Client: The target is cell division protein BolA from a Gammaproteobacteria bacterium: MSPSDIEDLLTSELTGCKIKIEGGDGKFNLSIIGDVFEGLNAVKRQKMIYKILNAQIQSGAIHAVTMQLQTVAESGA

The starting antibody Fv is: VH: EVQLVESGGGLVQPGGSLRLSCAASGFTLSSSHMHWVRQAPGKGLEWVARIIPLQGSTRYADSVKGRFTISADTSKNTAYLQMNSLRAEDTAVYYCARAIDRGIGSIYILGYWGQGTLVTVSS VL: DIQMTQSPSSLSASVGDRVTITCRASQDISRLGRNRLAWYQQKPGKAPKLLIYWASSLQSGVPSRFSGSGSGTDFTLTISSLQPEDFATYYCQQSYSIPLTFGQGTKVEIK

Modelled complex:
């Protein structure tokens, strides 16, 4: 599973986000900036992303994922 | 009111090029998901390409990959389809379309369409 | 790629008839509890018009005689009482993944 496959999946579900995916071989770093995260703590933000990626995590196409999940304000942009 | 107006269609020989424009009004292109969909005369609908201007992200159907380029100029609120190395099978009405905004899972639902512009590739 | 197959390819019906069009996807097109299927109407010389999204949600401004149902791979568009203005071609489209794919269309003719 490539970074662009993960981007397409996240893009199919998330509105108004800037998404940057790095990695390969089942290990990925996700940077997502968007106001969908407004009012959510870190745990709730991670759960939102895990729900979208659930099938890929359960199938083993994703072994490890690290996440930076920020609102626009938090990103300094 | 959301409006999309395509232009730039015409008659071109095989191997030629055309650039289609999609002028948008009533919404900000930079916050939208934009698509091109084509329809050959008397045939069904075929998705061609999409752009997410905020992301700078583009994707293409295999039938046009390497020949067509989708782009956006957010300062002009206009999307483009640059079509190179045109073939007879590219003959179609080309529509631009905007995804609806109903939150999660709605970005591939094409709620707003332009009137279309005809591209004819004929020798 | 997800193949979308519509049935029938065409039909003729009278004003007031109940019309049913089916659409089958080559795989399950549900995610996060929503069926990722849209229905469009296209009249001759016009652009497609969105009728239904997420299989059963009616787009704003669309008459309530249009309804959608189904889940997973099998979907249905129903026109409960056909009107003269419903003469058109109807397309299903999976909104699950790119490439976006459409059914081949169903032409509805009014007798």
């Amino acid at each position: 599973m490539s970074p662009s496959d993960i981007e397409d999946l996240l893009t199919s579900e998330l509105t108004g986000c800037k998404i940057k995916i790095e990695g390969g071989d089942g290990k990925f770093n996700l940077s997502i900036i968007g106001d969908v995260f407004e009012g959510l703590n870190a745990v709730k933000r991670q759960k939102m992303i895990y729900k979208i990626l659930n099938a890929q995590i359960q199938s083993g196409a994703i072994h490890a994922v690290t996440m930076q999940l920020q609102t626009v304000a938090e990103s300094g942009a | 009111e959301v409006q999309l107006v395509e232009s730039g269609g015409g008659l071109v020989q095989p191997g030629g090029s055309l650039r289609l424009s999609c002028a948008a009004s009533g919404f900000t292109l930079s916050s939208s998901h934009m698509h091109w969909v084509r329809q050959a005369p008397g045939k069904g609908l075929e998705w061609v390409a999409r752009i997410i201007p905020l992301q700078g992200s583009t994707r293409y159907a295999d039938s046009v990959k390497g020949r067509f380029t989708i782009s956006a100029d957010t300062s002009k609120n206009t999307a483009y389809l640059q079509m190179n190395s045109l073939r007879a099978e590219d003959t179609a009405v080309y529509y631009c379309a905007r995804a609806i905004d109903r939150g999660i899972g709605s970005i591939y639902i094409l709620g707003y369409w332009g009137q279309g512009t005809l591209v004819t590739v004929s020798s | 790629d997800i193949q979308m197959t519509q049935s029938p390819s065409s039909l003729s019906a009278s004003v007031g008839d109940r019309v049913t069009i089916t659409c089958r996807a080559s795989q399950d097109i549900s995610r996060l509890g929503r069926n990722r299927l849209a229905w469009y109407q296209q009249k001759p010389g016009k652009a497609p018009k969105l009728l239904i999204y997420w299989a059963s949600s009616l787009q704003s401004g669309v008459p309530s005689r249009f309804s959608g149902s189904g889940s997973g791979t099998d979907f249905t568009l129903t026109i409960s009482s056909l009107q003269p203005e419903d003469f058109a071609t109807y397309y299903c489209q999976q909104s699950y993944s790119i490439p976006l794919t459409f059914g081949q269309g169903t032409k509805v003719e009014i007798k």

Consultant: All structures and binding changes here are computed predictions, not measurements.

Client: Numbering each chain sequentially, what do VH I to K at position 104 and G to M at position 105 do to affinity?

Consultant: They leave predicted affinity about where it is. VH K104 gives up the isoleucine's packing against target E13, while VH M105 packs there in a way glycine did not. The changes may offset each other. The starting design remains the template.

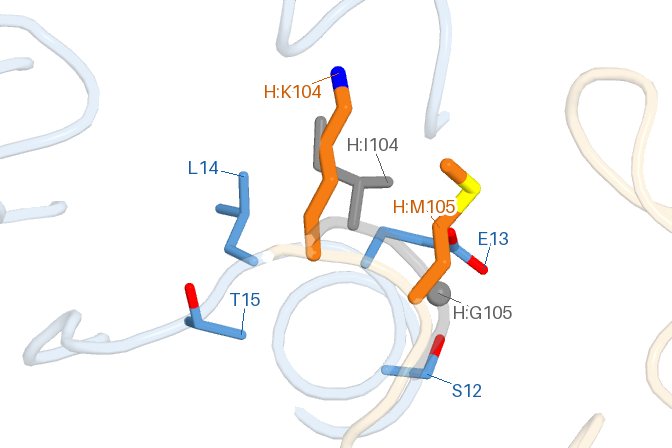
VH I to K at position 104 and G to M at position 105 near target S12 to T15, with old side chains gray, new ones orange and target residues blue. These views use one predicted model apiece and draw its polar contacts as dashes; the text goes by what most predictions agree on, which may be fewer bonds.

Client: How does VH S to Y at position 32 rank against the template?

Consultant: About level in predicted binding. Neither side chain at this CDR-H1 position keeps steady contact with the target, so the ring seems to have nothing to engage. The template stays.

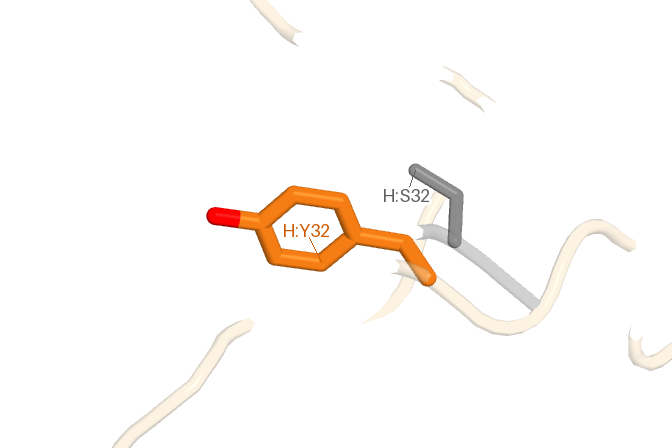
VH S to Y at position 32, with no target residue close enough to draw.

Client: Does binding rise after VH R to K at position 59 and VL R to V at position 31?

Consultant: No, it is predicted to fall. In the template, VH R59 forms salt bridges with target E7 and D8, while VL R31 packs against target L9, hydrogen-bonds to S12 and pairs with E13. Lysine keeps a charge, but valine offers neither charge nor hydrogen bonding. The mutant has no reliable pose, and either mutation could be responsible.

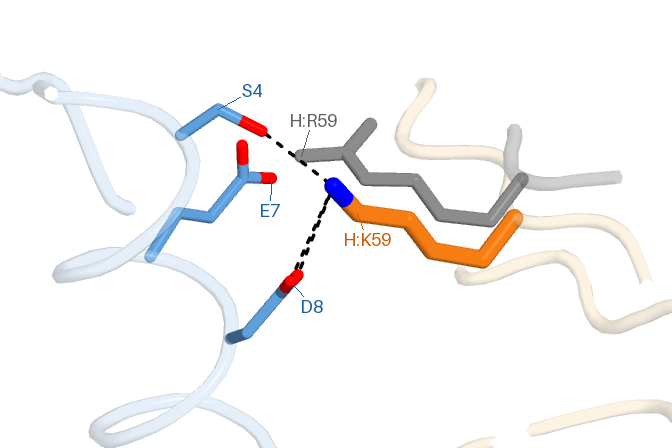
VH R to K at position 59 beside target S4, E7 and D8.

Client: Is the interaction likely to be reinforced by VH L to M at position 54 and VL R to I at position 31?

Consultant: No, the prediction is that it is undermined. VH L54 rests against target G16, and methionine keeps that position hydrophobic. Isoleucine, however, cannot replace the polar bonds of VL R31. That loss is a plausible cause, though the mutations are paired and the mutant's placement is uncertain.

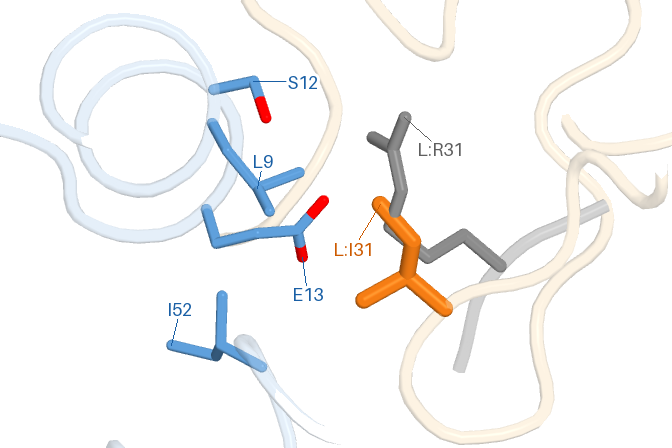
VL R to I at position 31 near target L9, S12, E13 and I52.

Client: Do VH Q to A at position 55 and I to Y at position 107 strengthen or weaken the complex?

Consultant: They weaken the modelled complex. VH Q55 hydrogen-bonds to target E7 and the I19 backbone, which alanine's side chain cannot do. VH I107 lies against target T11 and S12, where tyrosine may be too bulky. Without a dependable pose, both explanations are tentative.

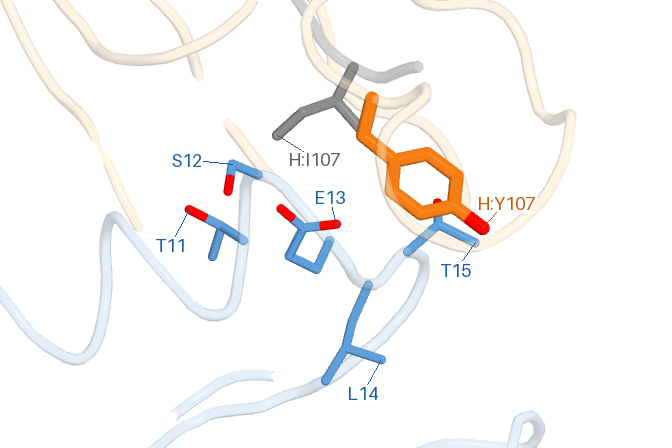
VH I to Y at position 107 beside target T11 to T15.

Client: What do VH S to K at position 57 and I to P at position 107 do to affinity?

Consultant: They raise predicted affinity greatly, and this mutant becomes the template. VH K57 replaces a hydrogen bond to target E7 with a salt bridge and packing. VH P107 shifts the contact from target T11 and S12 to S12 through T15, where the helix runs into a loop. VH H33 gains hydrogen bonds to the backbone of target T11 and G16, although VH R50 and R59 each lose a salt bridge. The loops seem to settle into a better fit, with the credit belonging to the pair.

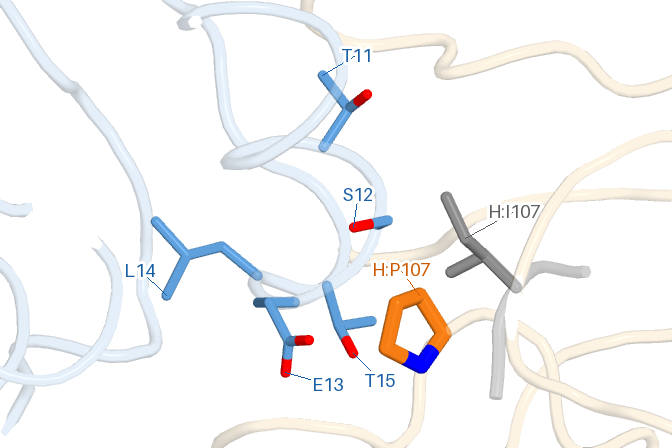
VH I to P at position 107 beside target T11 to T15.

Client: Where does a mutant with VH L to S at position 54 and G to E at position 105 rank?

Consultant: Far below the template in predicted binding. VH L54 now packs against target C17, K18, I33 and V72, a largely hydrophobic patch that serine would cover poorly. The VH G105 backbone hydrogen-bonds to target E13, so glutamate would bring like charges together. Either could hurt, but no trustworthy pose emerges.

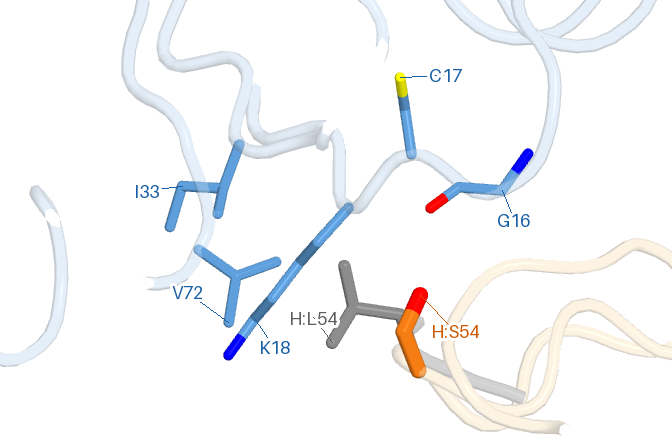
VH L to S at position 54, overlaid on the template's pose, near target C17, K18, I33 and V72.

Client: Does binding rise with VH G to R at position 103 and VL R to M at position 31?

Consultant: No, computed binding falls sharply. VH G103 only grazes target E13, and arginine might crowd CDR-H3 despite its complementary charge. Methionine at VL 31 cannot supply the salt bridge to target E13. The pose is unresolved, but all three hydrophobic replacements of VL R31 appear in weaker mutants, suggesting that its polar bonds matter.

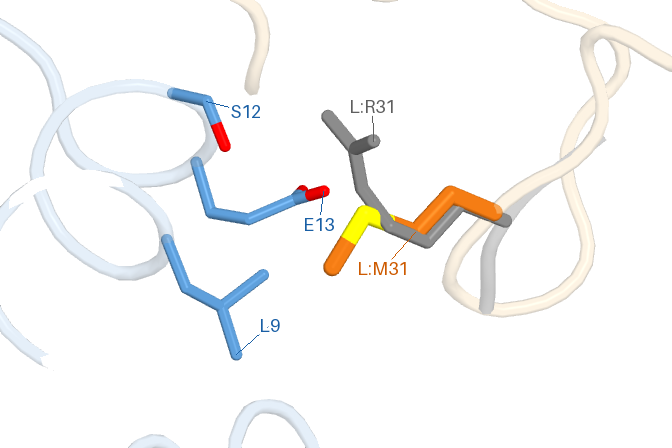
VL R to M at position 31, overlaid on the template's pose, near target L9, S12 and E13.

Client: Are VH K to Q at position 57 and G to K at position 105 likely to reinforce the interaction?

Consultant: No, they are expected to undermine it badly. VH Q57 hydrogen-bonds to target E7 and D8 but loses the salt bridge. VH K105 only brushes target E13, without glycine's backbone hydrogen bonds, and VH H33 loses both its bonds to the target backbone. An opposite charge near target E13 does not ensure a good fit.

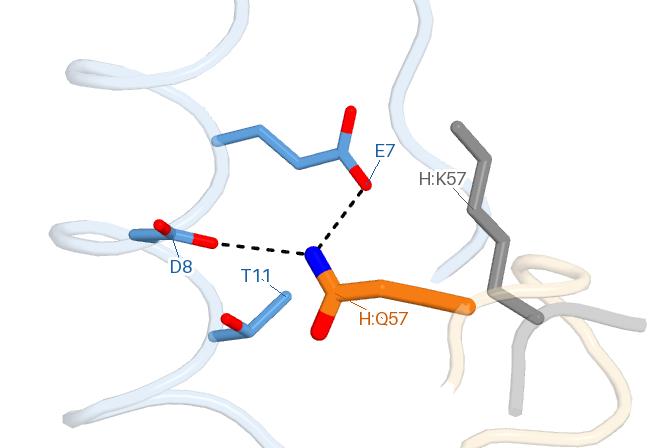
VH K to Q at position 57 beside target E7, D8 and T11.

Client: Do VH K to S at position 57 and P to R at position 107 strengthen or weaken the complex?

Consultant: They weaken it greatly in the prediction. VH S57 returns to a simple hydrogen bond with target E7, and VH R107 skims the surface that proline packed against. The starting salt bridges of VH R50 and R59 return while the VH H33 bonds vanish, suggesting a slide back toward the original arrangement.

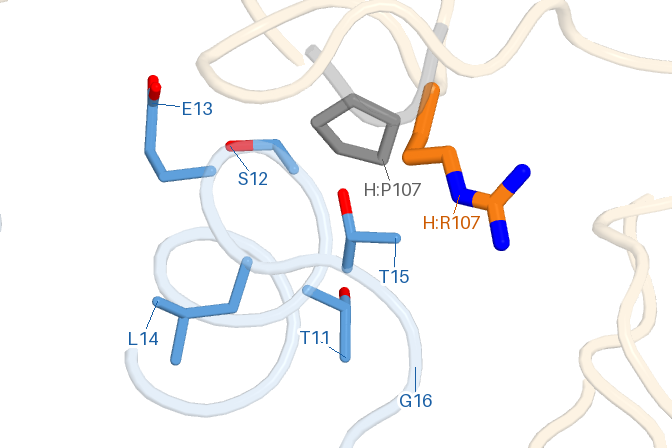
VH P to R at position 107 beside target T11 to G16.

Client: What happens to affinity with VH I to G at position 52 and L to T at position 54?

Consultant: Predicted affinity drops steeply. VH I52 covered target T11 and G16, and VH L54 covered the patch around target I33 and V72. Neither smaller replacement holds a steady contact, and the VH H33 hydrogen bonds go too. Together, these hydrophobic side chains appear to anchor CDR-H2.

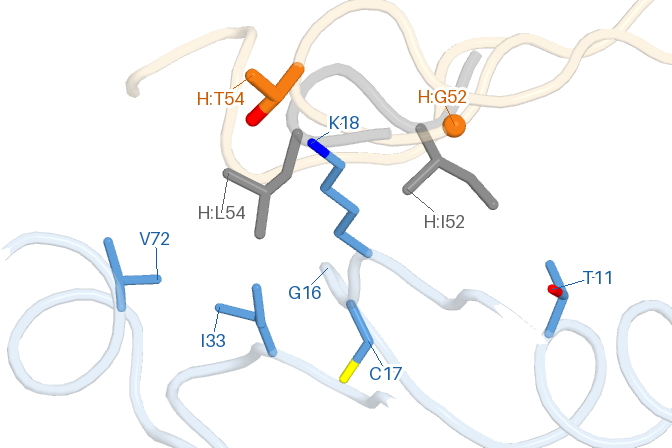
VH I to G at position 52 and L to T at position 54 near target T11, G16, I33 and V72.

Client: How do VH P to A at position 107 and VL S to T at position 95 rank?

Consultant: Roughly level with the template for predicted binding, so it is unchanged. VH A107 touches the target around S12 to T15 more lightly than proline, and VL 95 has no lasting contact either way. Compactness may therefore matter more at VH 107 than the proline ring itself.

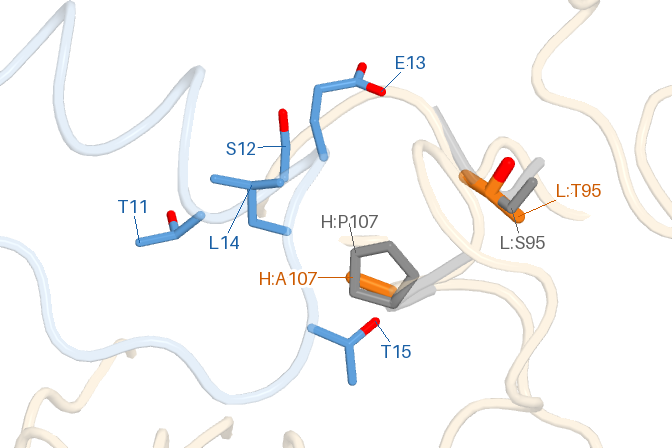
VH P to A at position 107 and VL S to T at position 95, with target T11 to T15.

Client: Does binding rise after VH Q to Y at position 55?

Consultant: Yes, predicted binding rises, making this the new template. Tyrosine keeps a hydrogen bond to target E7. It gives up the bond to the target I19 backbone, but extends packing from K18 to C17 and I19. The broad ring probably covers this strand and its adjoining loop better.

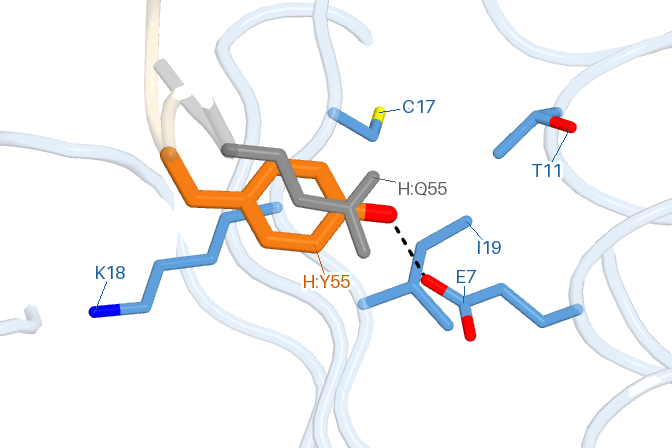
VH Q to Y at position 55 beside target E7, C17, K18 and I19.

Client: Is the interaction likely to be reinforced by VH L to D at position 54 and R to K at position 59?

Consultant: No, it is predicted to be severely undermined. VH D54 loses leucine's packing, and VH Y55 loses its bond to target E7. VH K59 preserves the salt bridge with target D8, so the likelier cause is the charged side chain facing a hydrophobic patch.

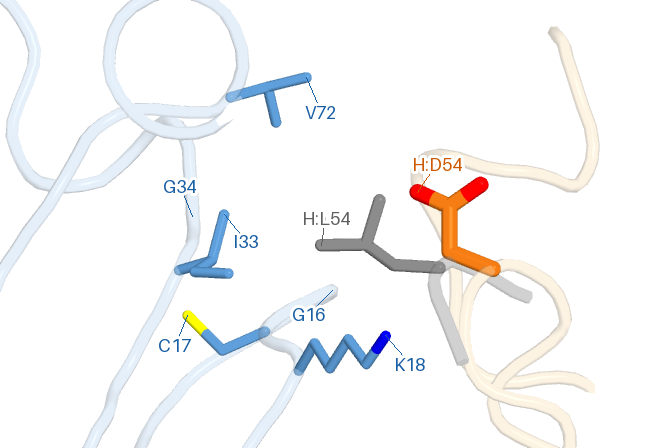
VH L to D at position 54 near target C17, K18, I33 and V72.

Client: Do VH S to L at position 30 and Y to F at position 55 strengthen or weaken the complex?

Consultant: Neither, in the prediction, and the template stays. VH L30 reaches target V72 as well as G16, but only faintly. VH F55 cannot hydrogen-bond to target E7, yet packs against E7, T11, K18 and I19. The ring may matter more than the hydroxyl, although a new bond from VH S31 to target D35 could be compensating.

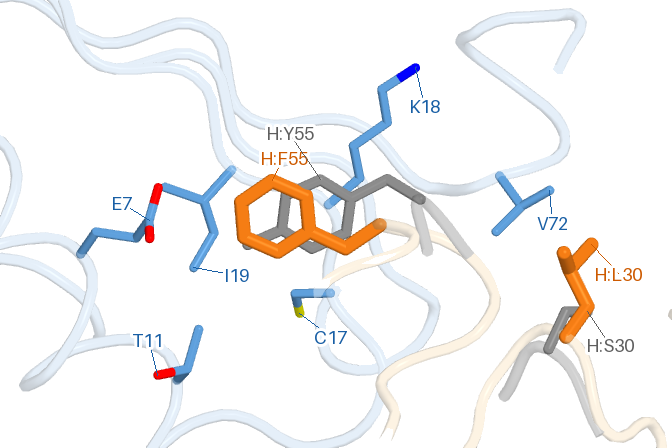
VH S to L at position 30 and Y to F at position 55 near target E7, K18, I19 and V72.

Client: What does VH H to L at position 33 do to affinity?

Consultant: It reduces predicted affinity. Histidine hydrogen-bonds to the backbone of target T11 and G16 and packs against T15. Leucine makes only glancing contact, and VH I52 loses its packing on target G16. This exposed backbone seems to need a polar partner.

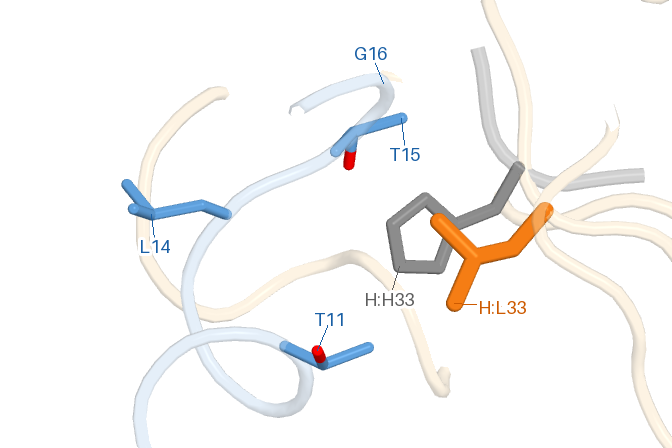
VH H to L at position 33 beside target T11, L14, T15 and G16.

Client: How does the mutant with VH S to Y at position 32 and D to N at position 101 rank?

Consultant: Above the template in predicted binding, so it takes over. VH Y32, like serine, only grazes target T15 and G16. The VH N101 backbone gains a hydrogen bond to target T15, while VH R102 and S31 engage target D35. Removing a negative charge may help CDR-H3 approach this acidic surface. VH Y32 alone was neutral earlier, which points toward VH N101, but that was on a different template.

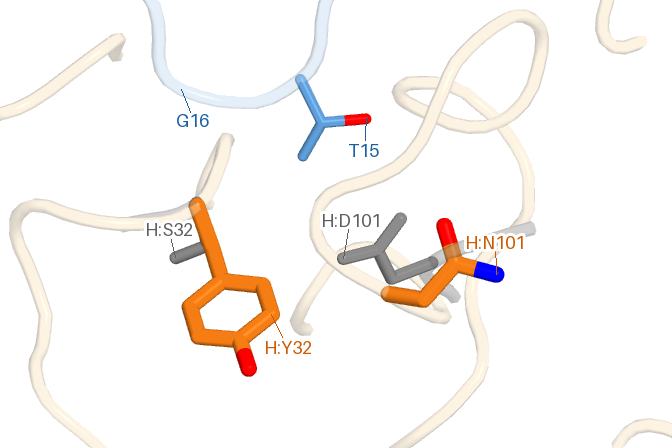
VH S to Y at position 32 and D to N at position 101 near target T15 and G16.

Client: Which design is best overall?

Consultant: That last mutant, carrying VH Y32, Y55, K57, N101 and P107. It has a confidently modelled interface and is predicted to bind far better than the starting design: VH: EVQLVESGGGLVQPGGSLRLSCAASGFTLSSYHMHWVRQAPGKGLEWVARIIPLYGKTRYADSVKGRFTISADTSKNTAYLQMNSLRAEDTAVYYCARAINRGIGSPYILGYWGQGTLVTVSS VL: DIQMTQSPSSLSASVGDRVTITCRASQDISRLGRNRLAWYQQKPGKAPKLLIYWASSLQSGVPSRFSGSGSGTDFTLTISSLQPEDFATYYCQQSYSIPLTFGQGTKVEIK

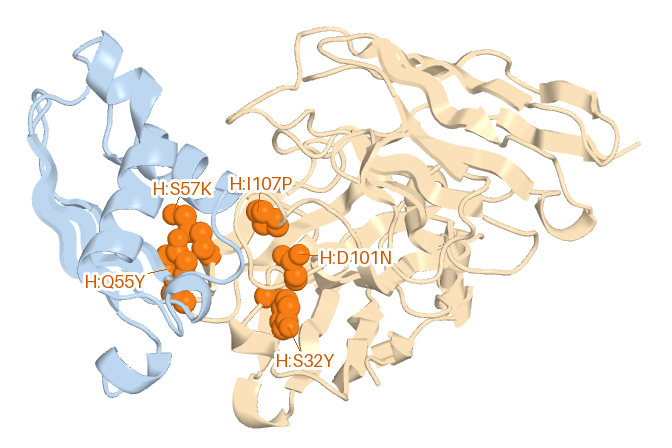
The final complex, with target pale blue, binder pale orange and side chains that differ from the start as orange spheres.

Client: What does this target want from a binder?

Consultant: The predictions favor positive charges facing its acidic residues: VH K57 at target E7, VH R59 at D8, VL R31 and R36 at E13, and VH R102 at D35 and E38. They favor hydrophobic VH I52 and L54, with an aromatic ring at VH 55 over target K18 and I19. Along target T11 to G16, they favor hydrogen bonds from VH H33 and the CDR-H3 backbone, with glycine at VH 103 and 105 and a compact residue at VH 107.

They argue against a hydrophobic replacement at VH 33 and, less firmly because these mutations come in pairs, against hydrophobic residues at VL 31, small polar or acidic ones at VH 54, loss of the charge at VH 57, and bulk at VH 107.